Researcher: The target is Protein yippee-like: MGLAYNIYLNSKRIYGCKICKTHLADHDEIISRNFRGQHGKAFLFNSVVNVQLGEAGERNMITGRHVVRDVSCRQCKEVVGWKYDRAYESTEKYKEGKYILEQELMCQVS

The starting nanobody, numbered sequentially, is: EVQLVESGGGLVQPGGSLRLSCAASGFTISTYAIGWFRQAPGQEREFVALINGVSGYWDYEDSAKGRFTISRDNAKNTVYLQMNSLKPEDTGVYFCAAFRVGRSPFFTLKYWGQGTQVTVSS

This is the structural model for those sequences.
């Protein structure tokens, strides 16, 4: 493992981990707000920071099969969302490489 | 054999009410999340409401808030969707679906029902 620096985002609206406030994502990186997880509304982000990824696993999801990983806050280890590694349906390919963070597991830190 | 069976659909005038039932057999709803989805002709299934049997969490898509209520009866192994103030845009086939609930925040789809038709027209 390389150096474990927290990245501090510099923008007008930043989401952080609800527990420890570690920066996770820039509001301007939101691709879509039309997602849901077990804690309610979730946002699709182009990129996130200060996270660690769980093991990849294939899952049947409402929009078809996907390969996903849990996304956890690097600082406090709480699971905050998931990452799409692969989408098998052509209409879902836009998700590949993108991150979901659940609204209820984040807070606005800026 | 695992089944989800929807019932309670029908024809109703705008402003009317319907209560949909999703009866499960072959598994226990208290260990699953159960959701309602609807599909209008030529459109994709869209989320309507969900109740998580493990955490007790529930959620609604924005247009259903204040009009629809999801509930469960563990003794009857059944989930209900009470739909009030129905509008023509609520027309569609309503499906229930069961999702495994785990430590990961996403839902894993396990079972679909066959659907029940809801038609809202004057």
């Amino acid at each position: 493992m390389g150096l474990a620096y927290n990245i501090y985002l510099n923008s007008k609206r930043i989401y952080g981990c609800k527990i420890c406030k570690t920066h996770l994502a820039d509001h301007d990186e939101i691709i879509s707000r039309n997602f849901r997880g077990q804690h309610g509304k979730a946002f699709l982000f182009n990129s996130v920071v200060n996270v660690q990824l769980g093991e990849a696993g294939e899952r049947n999801m409402i929009t078809g099969r996907h390969v996903v990983r849990d996304v956890s806050c690097r600082q406090c280890k709480e699971v905050v969302g998931w990452k799409y590694d692969r989408a098998y349906e052509s209409t879902e390919k836009y998700k590949e490489g993108k991150y979901i963070l659940e609204q209820e597991l984040m807070c606005q830190v800026s | 054999e695992v089944q989800l069976v929807e019932s309670g659909g029908g024809l109703v005038q705008p402003g009317g009410s319907l209560r949909l039932s999703c009866a499960a057999s072959g598994f226990t709803i208290s260990t699953y999340a159960i959701g309602w989805f609807r599909q209008a002709p030529g459109q994709e299934r869209e989320f309507v409401a969900l109740i998580n049997g493990v955490s007790g969490y529930w959620d609604y898509e924005d247009s259903a808030k204040g009009r629809f209520t999801i509930s469960r009866d563990n003794a009857k192994n059944t989930v209900y969707l009470q739909m009030n103030s129905l509008k023509p845009e609520d027309t569609g086939v309503y499906f229930c679906a069961a999702f495994r609930v785990g430590r990961s925040p996403f839902f894993t789809l396990k079972y679909w029902g066959q659907g029940t038709q809801v038609t809202v027209s004057s």

Modeller: All structures and outcomes here are computed rather than measured, with each effect reflecting how a structure prediction rates the interface.

Researcher: What happens to binding with Gly102Ser and Phe106Gly in the binder's CDR3?

Modeller: It likely drops sharply, and no reliable bound arrangement emerges. Gly102 only grazes target Gln38, whereas Phe106 packs against target Arg59, Met61, Val68 and Trp82. Emptying that patch is a plausible cause, though the two mutations aren't separated.

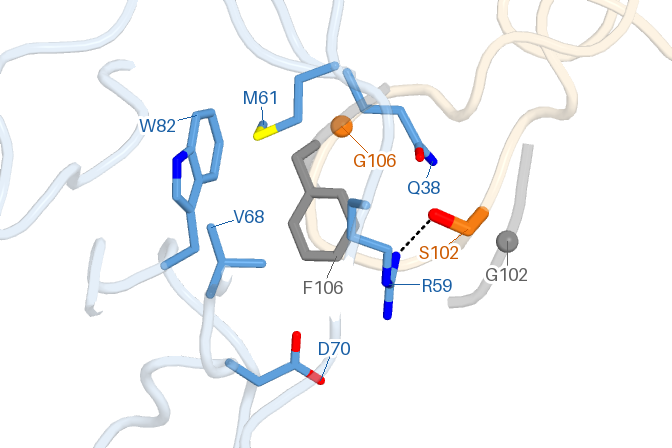
Phe106Gly and Gly102Ser, with old side chains gray, new ones orange, and target residues including Gln38 and Trp82 blue. The close-ups each come from a single predicted structure, whose polar contacts are dashed; the text counts only contacts that most of the models share.

Researcher: Is Phe107Leu in CDR3 tolerated without loss of affinity?

Modeller: Yes, and predicted affinity even improves, making this the reference. Leucine lies against target Gly37 and Gln38 as phenylalanine does, perhaps fitting that loop more easily. Binder Leu109 gains contact with target Ile62, although binder Phe106 loses its backbone hydrogen bond to Gln38.

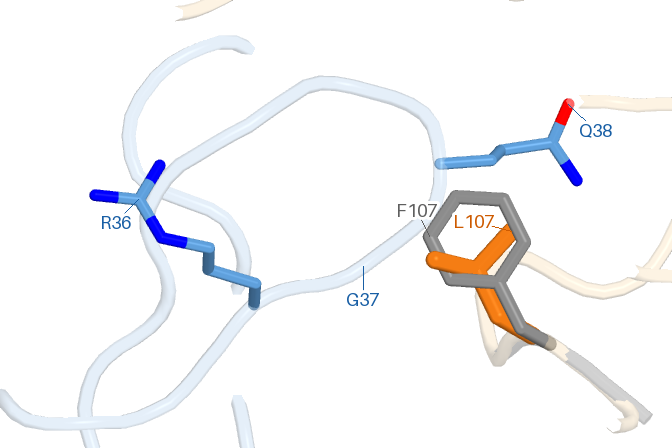
Phe107Leu beside target Arg36, Gly37 and Gln38.

Researcher: Is binding preserved with Asp59Glu in CDR2?

Modeller: No, it is predicted to fall steeply. Aspartate forms a salt bridge with target Arg36, while the glutamate design cannot be placed confidently. The charge is unchanged, so the extra length may be the problem.

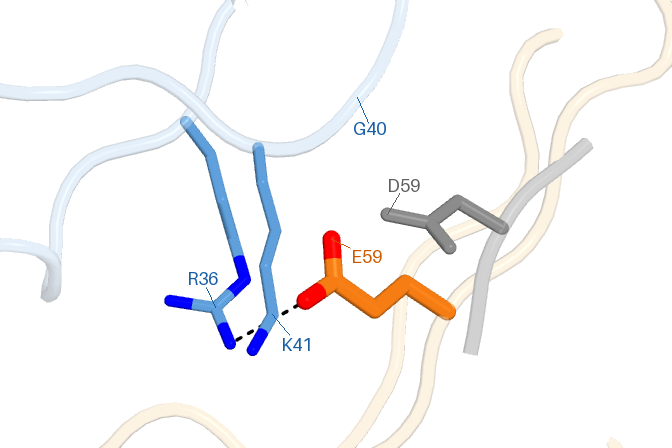
Asp59Glu near target Arg36, Gly40 and Lys41.

Researcher: Tell me whether Leu50Gln in CDR2, with Phe106Leu, binds better or worse than the reference.

Modeller: Better, by prediction, and both mutations carry forward. Leu50 hardly reaches target Gly37, but glutamine's amide hydrogen-bonds to that residue's backbone and to target Arg36. Leu106 keeps phenylalanine's packing partners, and binder Pro105 gains contact with target Val80 and Leu105. Either mutation could supply the benefit.

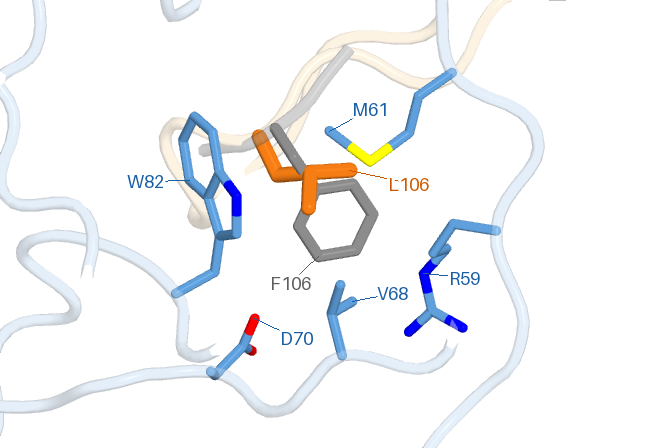
Phe106Leu among target Arg59, Met61, Val68 and Trp82.

Researcher: Could Thr108Glu in CDR3 weaken the interaction?

Modeller: Unlikely; it is expected to strengthen it, and this design becomes the reference. Threonine only brushes target Arg59 and Asn60. The longer, negatively charged glutamate lies along Arg59 and forms a salt bridge with it, apparently outweighing the contacts that binder Val101 and Gly102 lose with target Gln38.

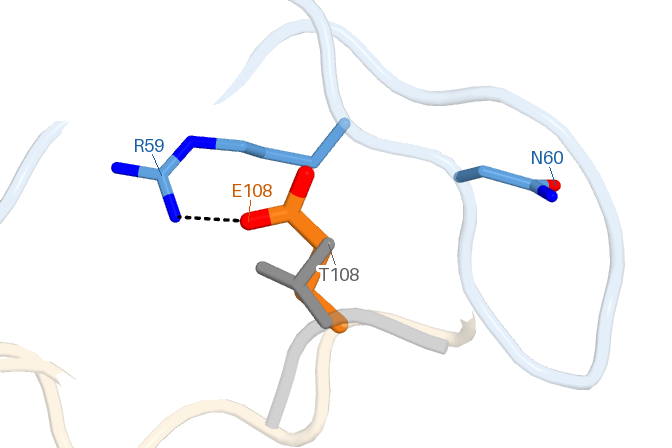
Thr108Glu beside target Arg59 and Asn60.

Researcher: What verdict would you give Leu107His?

Modeller: Very unfavourable; modelled binding goes far down, with no dependable complex. Leucine now rests against target Arg36, Gly37 and Gln38, and a polar ring may be a poor substitute for that packing.

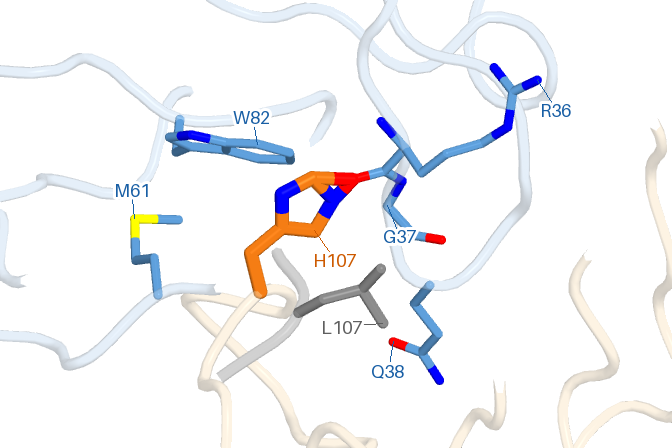
Leu107His near target Arg36, Gly37, Gln38 and Trp82.

Researcher: What does Arg100Ser in CDR3 do to binding?

Modeller: It likely lowers it greatly, leaving the binder's placement uncertain. Arg100 hydrogen-bonds to target Gln38 through its backbone, which serine could also offer, so the contacts don't explain the loss.

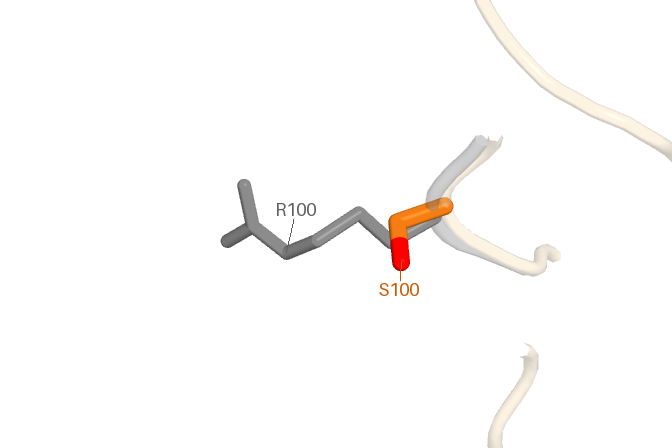
Arg100Ser laid onto the reference's pose, with no target residue close enough to draw.

Researcher: Can CDR3 take Pro105Asn without losing affinity?

Modeller: No, much of the predicted affinity is lost. Proline packs against target Gly81, Trp82, Glu102 and Leu105. Asparagine keeps the backbone bond to target Gln38 and adds hydrogen bonds to target Glu102 and the Val79 backbone, but gives up Gly81 and Leu105. Proline's rigid, nonpolar ring seems worth more than those new bonds.

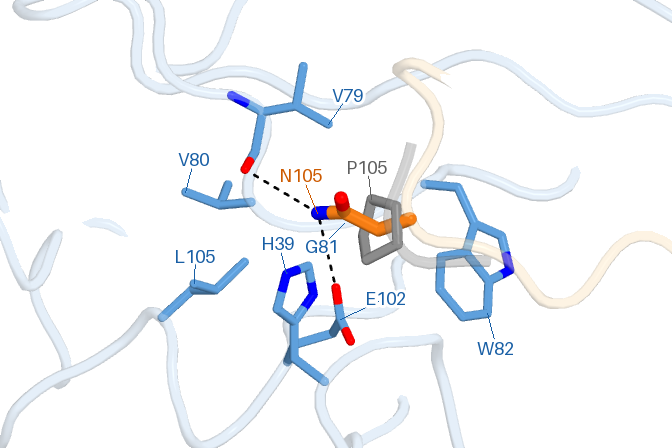
Pro105Asn among target Val79, Gly81, Trp82, Glu102 and Leu105.

Researcher: Does binding hold up with the neighbouring Ser104Gly?

Modeller: No, computed binding is reduced. Glycine keeps the backbone bond to target Gln38 but lacks the hydroxyl that bonds to target Asp70. Binder Leu106 and Leu107 also lose contacts, possibly because the loop loosens.

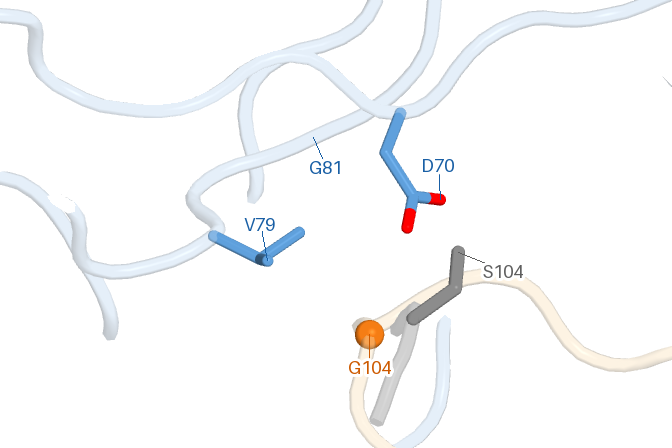
Ser104Gly near target Asp70, Val79 and Gly81.

Researcher: Do Val101Asn and Leu106Ile, both in CDR3, leave binding better or worse?

Modeller: Far worse, in the prediction. Asn101 presses against target Gln38, which valine only skims. Ile106 keeps target Trp82, trades target Arg59 for Val68, and loses leucine's backbone bond to Gln38. Branching near the backbone might distort the loop, but either mutation could be responsible.

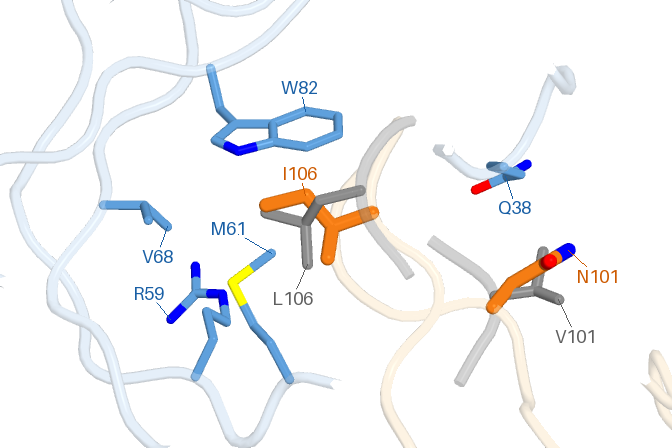
Leu106Ile and Val101Asn with target Gln38, Arg59, Val68 and Trp82.

Researcher: Might Leu107Tyr weaken the interaction?

Modeller: Yes, it likely weakens it a great deal. Tyrosine keeps target Gly37 and Gln38 and hydrogen-bonds to the latter's backbone, but loses target Arg36. Binder Glu108's salt bridge disappears too. With phenylalanine and histidine also trailing leucine, this site appears to disfavour rings.

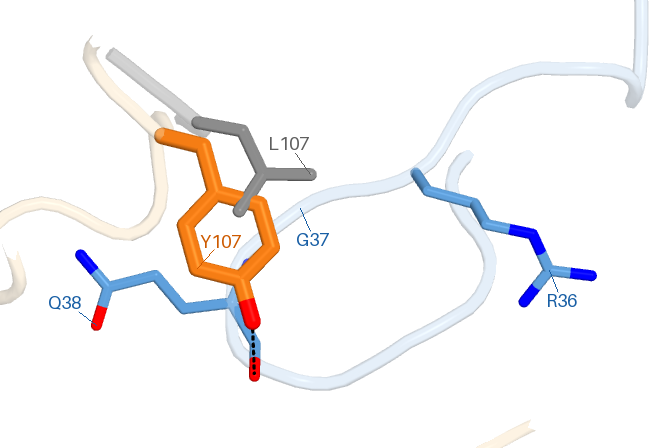
Leu107Tyr beside target Arg36, Gly37 and Gln38.

Researcher: How would you judge Gln50Leu with Leu106Pro?

Modeller: Strongly unfavourable; predicted binding plunges. Leu50 cannot make glutamine's hydrogen bonds to target Arg36 and Gly37. Pro106 still touches target Trp82, but loses target Arg59 and the backbone bond to target Gln38. This pair alone cannot apportion the damage.

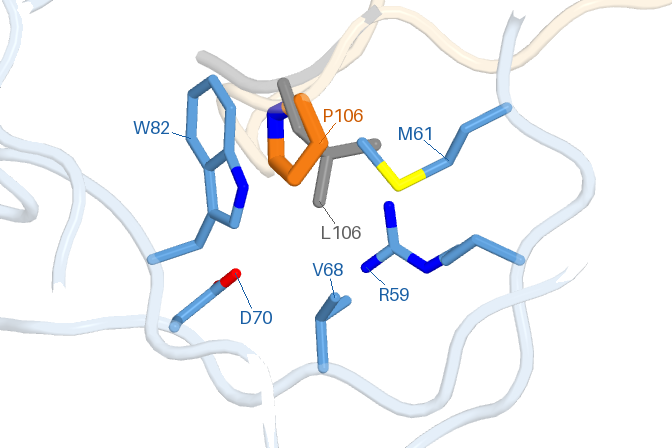
Leu106Pro in the paired design, near target Arg59, Met61 and Trp82.

Researcher: What happens with Leu106Pro alone?

Modeller: Binding likely goes far down again, so proline suffices for a large loss. Its packing again shrinks to target Trp82. Proline has no backbone amide hydrogen and restricts the chain, which may explain the missing bond to target Gln38.

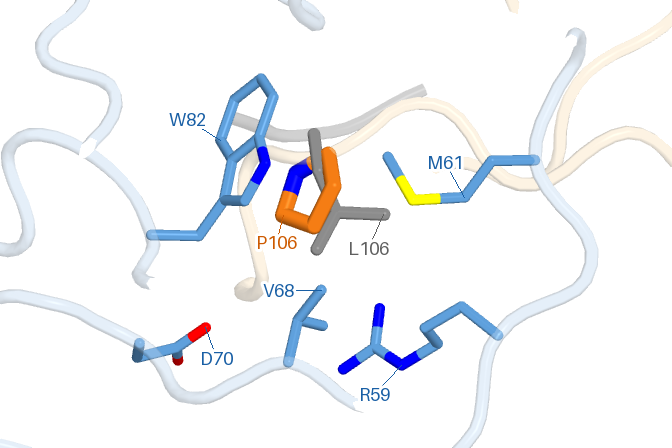
Leu106Pro alone, near target Arg59, Val68 and Trp82.

Researcher: Is Leu109Ile in CDR3 tolerated?

Modeller: No, modelled affinity is lower. The backbone bond with target Asn60 survives, but packing shifts from target Asn60 and Met61 to Met61 and Ile62. Binder Trp112 loses its own contact with Ile62, suggesting that the different branching disturbs nearby packing.

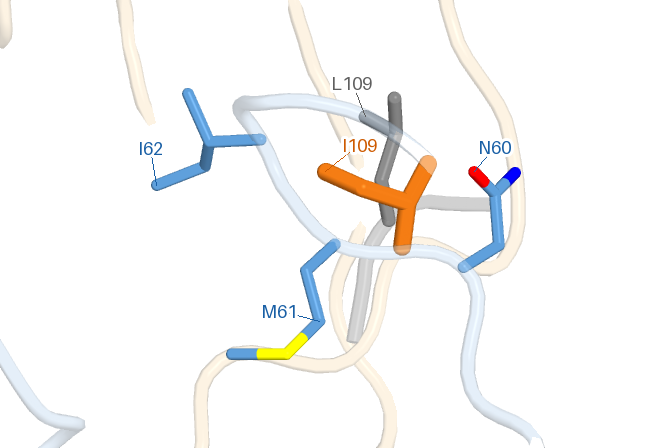
Leu109Ile beside target Asn60, Met61 and Ile62.

Researcher: Is binding preserved when Asp59Ser accompanies Phe99Leu in CDR3?

Modeller: No, it is predicted to decline. Serine scarcely reaches target Arg36 and Gly40, while Leu99 retains phenylalanine's contact with target Ile62. Losing the salt bridge to Arg36 is the likelier cause, though neither mutation is isolated.

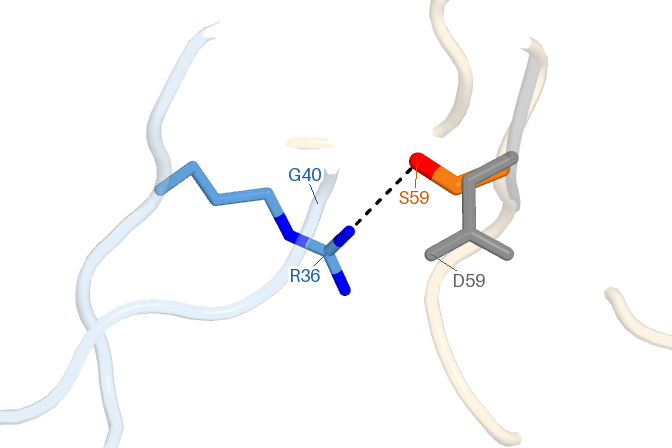
Asp59Ser near target Arg36 and Gly40.

Researcher: Tell me how Arg103Val with Leu109Asn, both in CDR3, compares with the reference.

Modeller: Expected binding is far worse, with no trustworthy placement. Arg103 only grazes target Val79, whereas Leu109 sits against target Asn60 and Met61. That points tentatively to the polar replacement at 109.

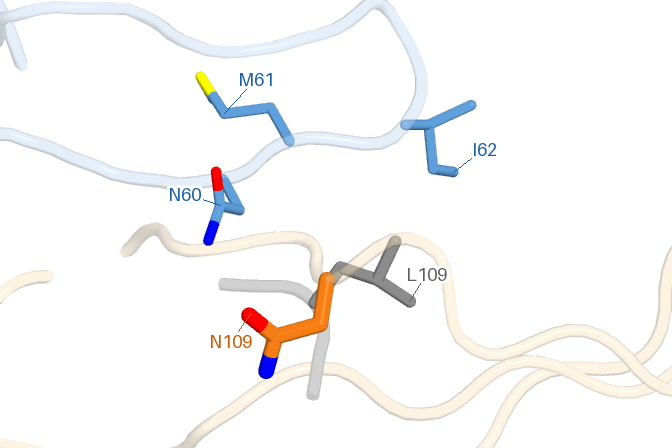
Leu109Asn near target Asn60, Met61 and Ile62.

Researcher: Could Tyr57Arg in CDR2 weaken binding?

Modeller: Unlikely; predicted binding stays similar, and the reference keeps tyrosine. Tyrosine covers target Gln38, His39 and Gly40, hydrogen-bonding to that loop's backbone. Arginine instead forms a salt bridge with target Glu104, seemingly an even trade.

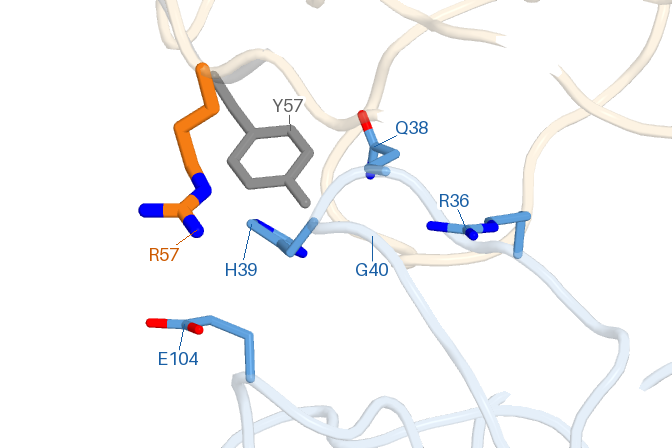
Tyr57Arg with target Gln38, His39, Gly40 and Glu104.

Researcher: What is your verdict on Val101Thr?

Modeller: Very unfavourable; computed binding drops heavily. Threonine contacts target Gln38 more than valine does, but binder Asn52 and Leu106 lose their hydrogen bonds to it, and binder Gln50 loses its bond to target Gly37. Binder Glu44 also nears the like-charged target Glu92. A polar group at 101 may unsettle the network around Gln38.

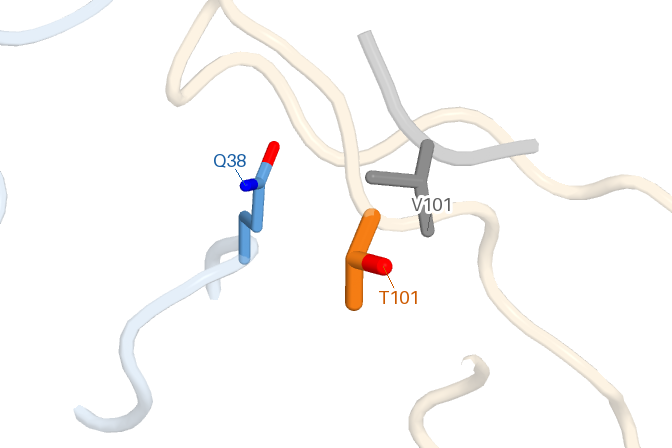
Val101Thr beside target Gln38.

Researcher: What happens to binding with Leu109Arg?

Modeller: It likely falls sharply, and no convincing complex is predicted. Leucine's seat against target Asn60 and Met61 probably cannot accommodate a long, charged side chain.

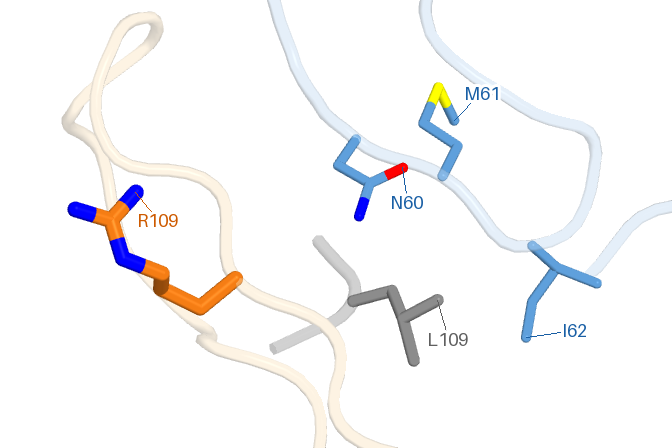
Leu109Arg laid onto the reference's pose, beside target Asn60, Met61 and Ile62.

Researcher: Which design is best overall?

Modeller: The one carrying Leu50Gln, Phe106Leu, Phe107Leu and Thr108Glu. Its interface is confidently modelled, and its predicted binding is far better than the start's.

Its sequence is: EVQLVESGGGLVQPGGSLRLSCAASGFTISTYAIGWFRQAPGQEREFVAQINGVSGYWDYEDSAKGRFTISRDNAKNTVYLQMNSLKPEDTGVYFCAAFRVGRSPLLELKYWGQGTQVTVSS

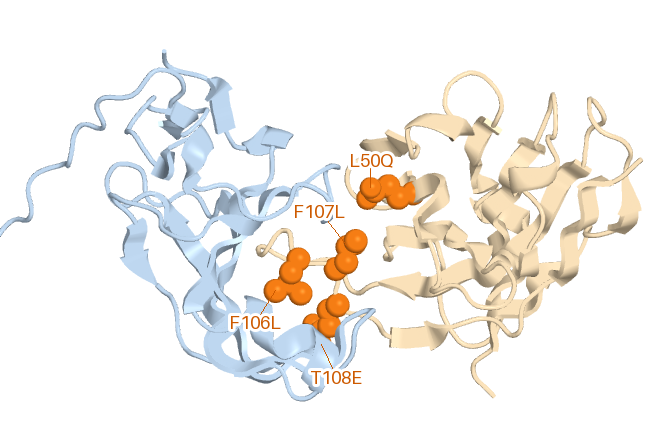
The final complex, with the target pale blue, the binder pale orange, and side chains that differ from the start as orange spheres.

Researcher: What does this target want from a binder?

Modeller: The predictions favour a CDR3 whose backbone hydrogen-bonds to target Gln38 and Asn60 while its side chains fit closely. That means serine at 104 for target Asp70, proline at 105 and leucine at 106 against target Trp82, and glutamate at 108 for target Arg59. Leucine also suits 107, on the target's Arg36 to Gln38 loop, and 109, against target Met61.

In CDR2, they favour Gln50 and Asp59 as polar partners for target Arg36, while position 57 accepts tyrosine or arginine. Binder Phe37, Phe99 and Trp112 gather around target Ile62, though their individual importance is untested.

The predictions argue for keeping binder Arg100 and Val101, and for avoiding rings at 107, proline and probably glycine at 106, glutamate at 59, and isoleucine, arginine and probably asparagine at 109. They also caution against trading close packing for an extra hydrogen bond.